# Reshaping a minibinder for lysylphosphatidylglycerol synthetase

The target sequence, from lysylphosphatidylglycerol synthetase: MARKTIVTLEDDLDGSKASETVIFAVDGTEYEIDLNDEHANELREALRRYTDAARKSSGSRGRSARKPSPNDAKAIRMWALDNGIQVNTRGRIQADVVEQYRAAH

The starting binder, 90 residues long: SSPDEDAEARRKLLVFIGAAIFRRQLREREAGLPPEVREENLALIRAYRRRLEAAPPEELERVFAEHLRRVRRRVRELRRARERAARANQ

Computed backbone of the complex, before any changes:
């Protein structure tokens, strides 16, 4: 008697009926995940944001990464707030805060 | 999009991947167990997803790195099993 294999796909997040298997890679590691339509759409949307960000950074001829240098003050303030470091809200950022930012980056 | 929005998208993706990998590991172990184990595992997945969503970014990255190591081992095992099956059919 010939062997018959019946494959039933279950969604890897909630156990419902899966409609597809999605294959993707993160940091060079490939994943295979069975998903219903709702979860497959969620994954694709999250991956689209990643893909769009990568396309923007790779669109140059490899000469320069766009550094957010005109906005360094904003980045330093946000970093300081996230780390519990007191920083002025207006004017020039304190030099010791800038040094701490640079040492951490 | 801003760097903060990109970081938020990354966090959501890591939570999604981590929960999906965890669910798949539990499903592999459900075979031959009573049906109520499946329902308990689904509740564990929901609780796990909520915990990952609340985790600080550093903890989430650490959890994901651990899952990556396990997945890489699993992929190697599956590849070797497919090679053994192919030889058995020759």
């Amino acid at each position: 008697m010939a062997r018959k294999t019946i494959v039933t796909l279950e969604d890897d997040l909630d156990g419902s009926k899966a409609s597809e298997t999605v294959i993707f890679a993160v940091d060079g590691t490939e994943y295979e995940i069975d998903l219903n339509d709702e979860h497959a759409n969620e994954l694709r949307e999250a991956l689209r944001r990643y893909t769009d960000a990568a396309r923007k950074s790779s669109g140059s001829r490899g000469r320069s990464a766009r550094k957010p240098s005109p906005n360094d003050a904003k980045a330093i303030r946000m970093w300081a707030l996230d780390n519990g470091i007191q920083v002025n809200t207006r004017g020039r950022i304190q030099a010791d805060v800038v040094e701490q930012y640079r040492a951490a980056h | 999009s801003s760097p903060d929005e990109d970081a938020e998208a990354r966090r959501k993706l890591l939570v999604f991947i981590g929960a999906a990998i965890f669910r798949r590991q539990l499903r592999e172990r459900e075979a031959g167990l009573p049906p109520e184990v499946r329902e308990e595992n689904l509740a564990l997945i929901r609780a796990y997803r909520r915990r990952l969503e609340a985790a600080p970014p550093e903890e989430l990255e650490r959890v994901f790195a651990e899952h990556l190591r396990r997945v890489r081992r699993r992929v190697r095992e599956l590849r070797r099993a497919r090679e053994r099956a192919a030889r058995a059919n020759q």

The site on the target spans a helix carrying His39, Leu43, Ala46, Leu47, Arg49 and Tyr50, and strands carrying Phe24, Val26, Tyr31, Ile33 and Leu35. Beside this largely hydrophobic surface lies an acidic edge, including Glu32, Asp34 and a loop in which Asp12 and Asp14 flank Leu13.

Every structure and every effect on binding here comes from computation, not experiment. Each variant makes one or two swaps in the binder and is compared with the parent sequence, the best design up to that point.

## The binder's first two helices

Do Ile17Val and Ala20Gly make this binder stickier to the target?

Prediction: No, about equally sticky. Both swaps trim side chains in the first helix. Neither version has a reliable placement on the target, so there are no contacts to compare, and the parent sequence stays.

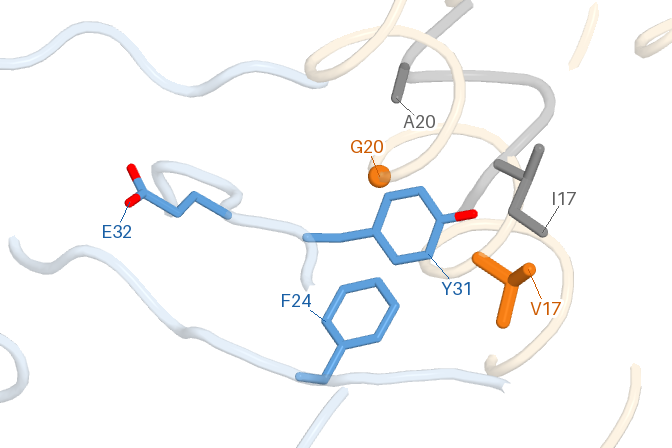
Ile17Val and Ala20Gly near target Phe24, Tyr31 and Glu32, with the old binder overlaid on the new pose, old side chains gray, new ones orange and target residues blue. The close-ups each come from a single predicted structure, whose polar contacts are dashed; the text goes by what most predictions agree on, which may be fewer bonds.

How do Ser1Gln and Phe16Ile affect binding strength?

Prediction: It is essentially unaffected. With or without these swaps at the chain's tip and in the first helix, the binder has no clear docking position, so we learn little about either residue.

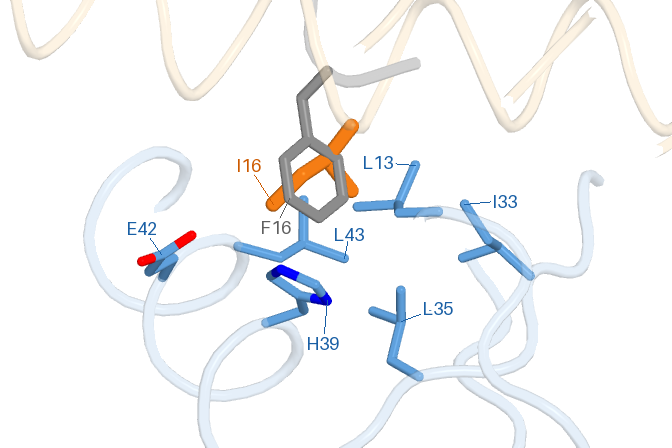
Phe16Ile among target Leu13, Ile33, Leu35, His39, Glu42 and Leu43.

Say we build in Ser2Pro and Asp4Glu. Gain, loss or no real change in binding?

Prediction: Gain. The binder now takes up a defined position, though neither new residue keeps hold of the target. Proline often suits the start of a helix, and glutamate favors helices more than aspartate, so the pair may steady the first helix. Both swaps are carried forward.

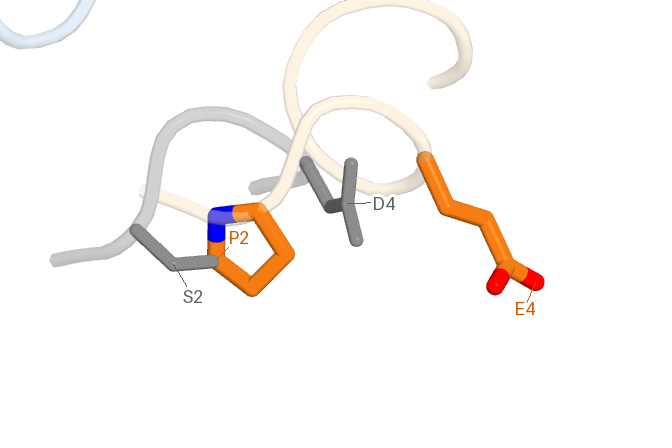
Ser2Pro and Asp4Glu, with the old binder overlaid on the new pose.

What is the net effect of Arg29Leu on binding?

Prediction: A large net gain. This second-helix position makes no lasting contact with the target as either residue, so contacts do not explain the result. Leucine may help the binder's own fold. It joins the parent sequence.

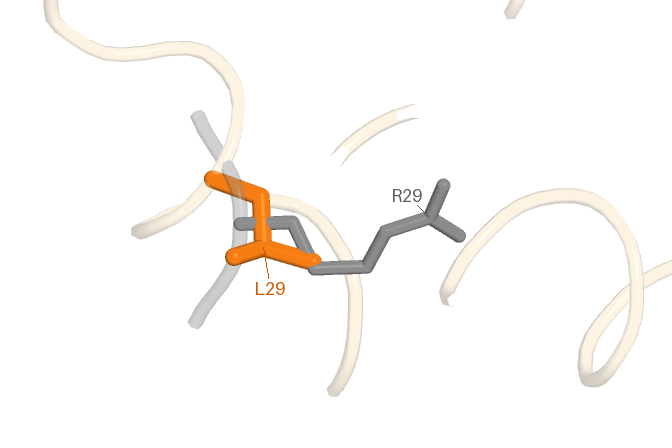
Arg29Leu, with no target residue near enough to draw.

## The hydrophobic surface and its borders

Would a variant with Leu13Phe and Ala19Gly bind better or worse than the parent sequence?

Prediction: Much worse. In the parent's first helix, Leu13 nestles against target Ala46, Leu47 and Tyr50, while Ala19 grazes target Leu13 and Ile33. The variant cannot be placed reliably. Phenylalanine may be too bulky here, or glycine may loosen the helix.

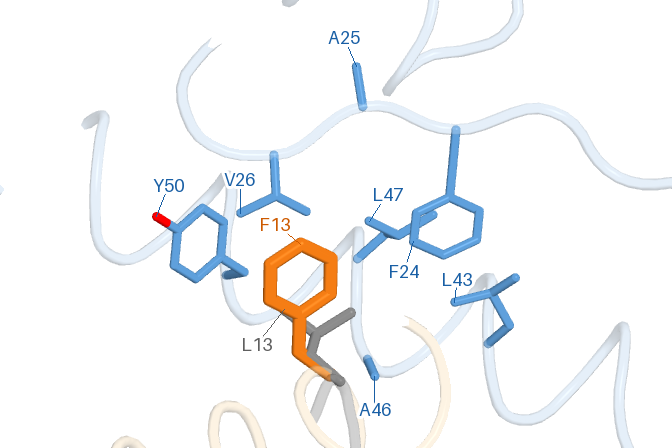
Leu13Phe overlaid on the parent's pose, near target Phe24, Leu43, Ala46, Leu47 and Tyr50.

Do Ala20Met and Arg23His make the binder stickier?

Prediction: No, far less sticky. Binder Ala20 lies against target Tyr31 and Ile33, and the second helix's Arg23 forms a salt bridge with target Asp12. After the swaps, no dependable pose remains. Methionine may crowd the strands, while the shorter, mostly neutral histidine is probably a poor partner for aspartate.

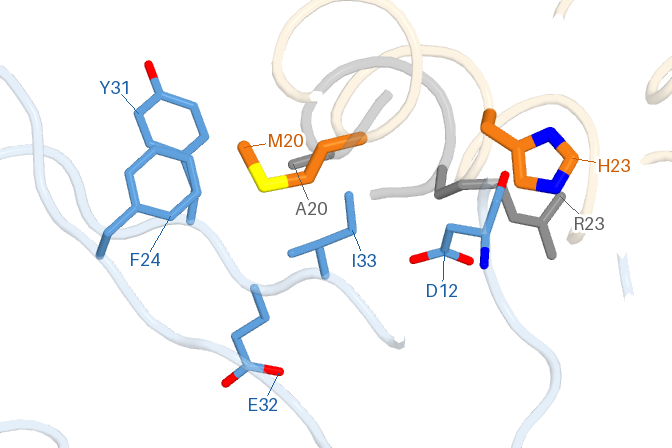
Ala20Met and Arg23His beside target Asp12, Phe24, Tyr31, Glu32 and Ile33.

What do Pro2Asn and Phe16Leu do to binding strength?

Prediction: It falls sharply. Binder Pro2 has no regular target partner, but Phe16 sits among target Leu13, Ile33, Leu35, His39, Glu42 and Leu43. The variant's placement becomes uncertain. Losing the ring is the obvious suspect, though this pair cannot isolate it.

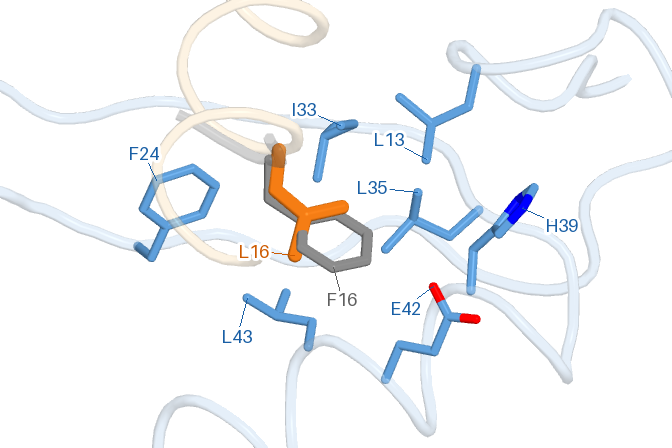
Phe16Leu among target Leu13, Phe24, Ile33, Leu35, His39 and Leu43.

Suppose we introduce Arg23Lys and Ile45Trp. Gain, loss or no real change?

Prediction: A large loss. In the parent, Arg23 pairs with target Asp12, and the third helix's Ile45 rests on target Leu13. The variant finds no convincing fit. Lysine keeps the charge but lacks arginine's forked hydrogen-bonding tip, and tryptophan adds considerable bulk; either could be responsible.

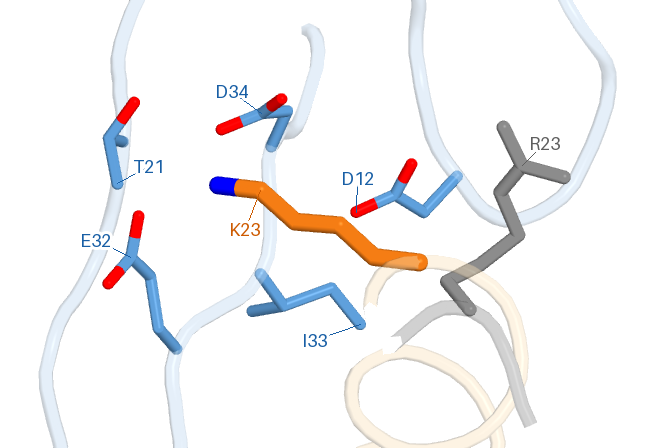
Arg23Lys overlaid on the parent's pose, near target Asp12, Glu32 and Asp34.

What is the net effect of Glu5Asp and Arg27Gln?

Prediction: A large net loss in binding. Arg27, on the binder's second helix, forms salt bridges with target Asp12 and Asp34, and neutral glutamine keeps neither. Shortening binder Glu5 also ends its faint contact with target Arg49. The missing bridges seem the likelier cause.

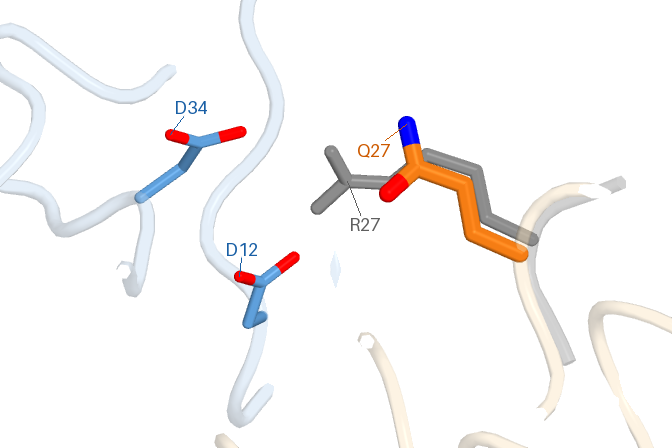
Arg27Gln beside target Asp12 and Asp34.

Would Phe16Met with Leu42Val bind better or worse than the parent sequence?

Prediction: Far worse. Methionine replaces the binder's central ring with a flexible chain, and valine shortens a third-helix residue that leans on target Asp14 and Gly15. No reliable pose emerges, and poorer packing at either spot could be why.

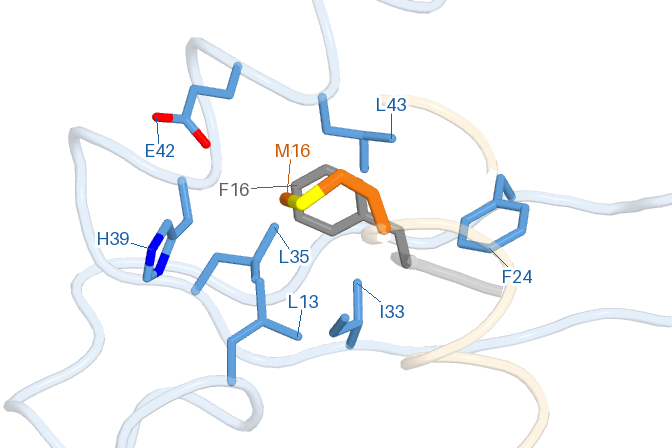
Phe16Met among target Leu13, Phe24, Ile33, Leu35, His39 and Leu43.

Does Phe16Leu alone make the binder stickier?

Prediction: No, much less sticky. This swap is enough by itself to leave the docking uncertain. Leucine is hydrophobic too, which suggests that the ring's size and flat shape matter between the target's helix and strands.

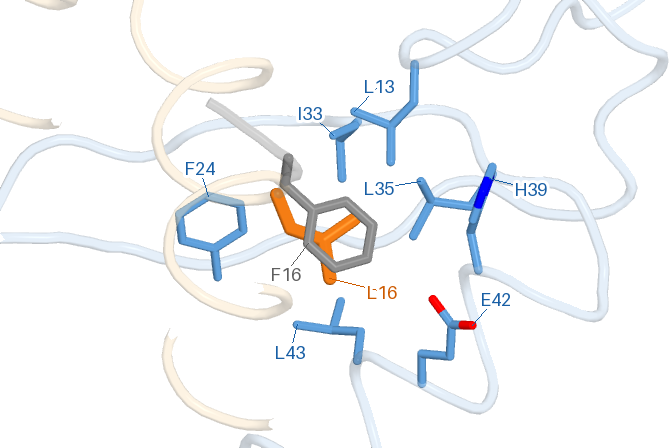
Phe16Leu with target Leu13, Phe24, Ile33, Leu35, His39, Glu42 and Leu43.

How does Ser1Gly affect binding strength?

Prediction: It drops steeply. Serine at the binder's tip has no stable target contact, and glycine only brushes target Arg49. Farther along, binder Ile17 loses target Val26 and Tyr31, and binder Ala20 trades target Tyr31 for Phe24. Binder Arg46 gains target Asp14, but binder Glu39 comes near the like-charged target Glu10. These changes may account for the drop, though why this swap causes them is unclear.

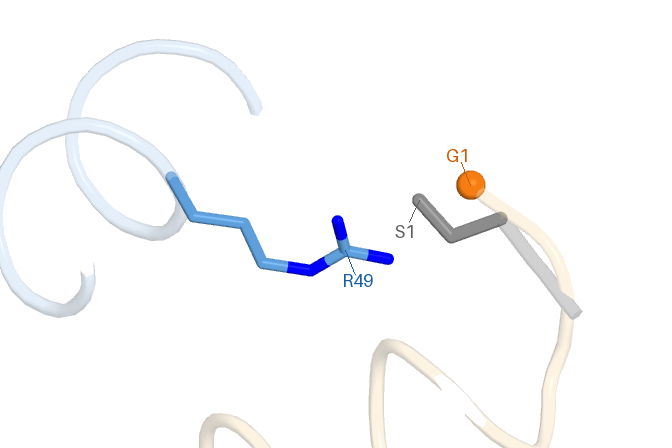
Ser1Gly near target Arg49, with the old binder overlaid on the new pose.

Say we make Phe16Ala. Gain, loss or no real change?

Prediction: A large loss. The binder still docks, but alanine reaches only target Phe24 and Leu43, giving up target Leu13, Ile33, Leu35, His39 and Glu42. New contacts, from binder Ala9 to target Ala46 and binder Arg49 to target Leu13, do not compensate. A methyl group probably leaves the pocket underfilled.

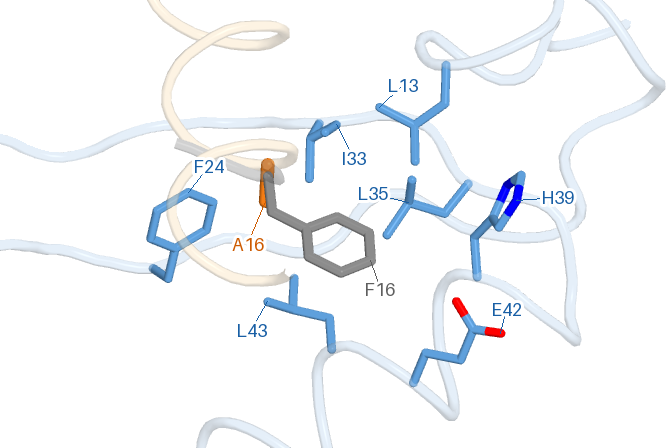
Phe16Ala among target Leu13, Phe24, Ile33, Leu35, His39 and Leu43.

## The first helix and target Arg49

What is the net effect of Ala9Glu and Val15His?

Prediction: A large net loss in binding. Binder position 9 goes from packing against target Arg49 to forming a salt bridge with it, and histidine touches target Leu13 as valine does. Meanwhile binder Ala20 gains target Phe24, and binder Ile17 loses target Val26 and Tyr31. That lost packing may outweigh the new bridge.

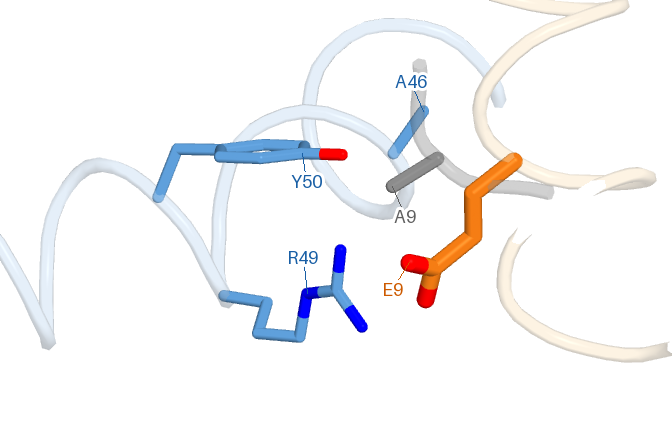
Ala9Glu beside target Ala46, Arg49 and Tyr50.

Would Asp6Glu with Phe16Leu bind better or worse than the parent sequence?

Prediction: Much worse. Binder position 6, previously unengaged, forms a salt bridge with target Arg49. Binder Leu16 keeps target Ile33, Leu35 and Leu43 and adds Phe24, but misses Leu13, His39 and Glu42. Among other shifts, binder Ile17 leaves target Val26. The added charge pair apparently cannot make up for the ring.

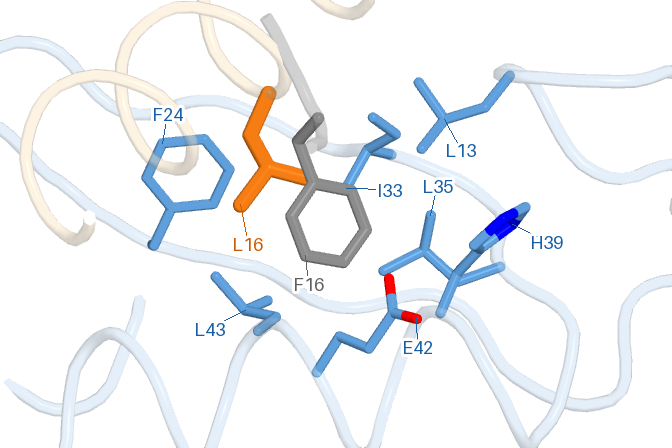
Phe16Leu surrounded by target Leu13, Phe24, Ile33, Leu35, His39, Glu42 and Leu43.

## Around target Asp12

Do Asp6Ser and Arg27Ser make the binder stickier?

Prediction: No, far less sticky. Binder Ser6 merely skims target Arg49, and Ser27 loses the bridges to target Asp12 and Asp34. The binder shifts: its Ile17 and Ala20 leave target Tyr31, while its Arg24 meets target Thr29 and the backbone of Glu30. This again suggests that Arg27 is an anchor, although it is never swapped alone.

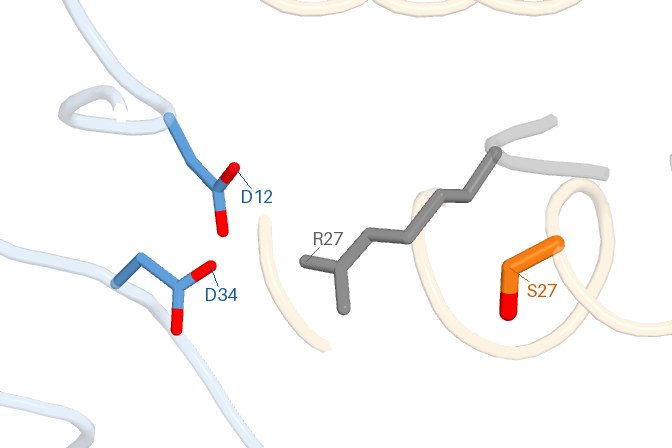
Arg27Ser beside target Asp12 and Asp34.

What do Ile45Arg and Leu60Met do to binding strength?

Prediction: It increases. Binder position 45 trades packing on target Leu13 for a hydrogen bond to the backbone of target Asp12, and binder Arg23 moves its packing from target Asp12 to Glu32 and Ile33. A long, positive side chain plausibly suits this acidic edge. Position 60, in the binder's fourth helix, has no persistent target contact before or after, but could contribute through the fold. Both swaps are kept.

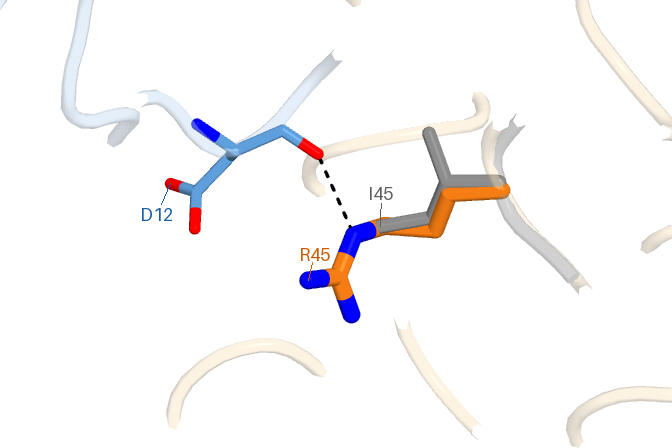
Ile45Arg near target Asp12, with the old binder overlaid on the new pose.

## The whole interface

The best design carries Ser2Pro, Asp4Glu, Arg29Leu, Ile45Arg and Leu60Met. It has a confidently modelled interface and is predicted to bind far better than the start.

Its sequence: SPPEEDAEARRKLLVFIGAAIFRRQLRELEAGLPPEVREENLALRRAYRRRLEAAPPEEMERVFAEHLRRVRRRVRELRRARERAARANQ

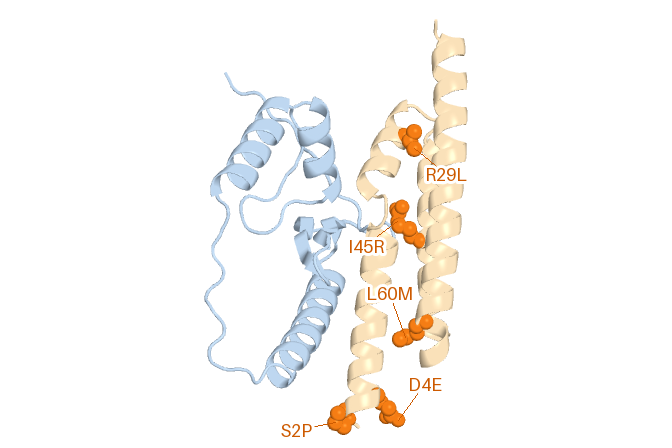
The final complex, with the target pale blue, the binder pale orange and side chains that differ from the start as orange spheres.

The predictions favor a hydrophobic face on the binder's first helix. At its center, aromatic Phe16 fills the space around target Leu13, Leu35, His39 and Leu43. Binder Leu13 meets the target's helix, binder Ile17 covers target Phe24, Val26 and Tyr31, and the binder's small Ala20 fits against target Tyr31 and Ile33.

Around that face, they favor complementary charges. Binder Arg23 and Arg27 bridge to target Asp12 and Asp34, while binder Leu42, Arg45 and Arg46 line the acidic loop. Binder Glu5 and Asp6 pair with target Arg49. Residues away from the interface count too, most clearly binder Leu29.

The models argue against shrinking binder Phe16, putting glycine at position 1, or accepting a new salt bridge at the cost of central packing. Paired swaps also suggest, less firmly, that a binder should avoid replacing Arg23 or Arg27, or putting bulkier hydrophobic side chains at positions 13, 20 and 45.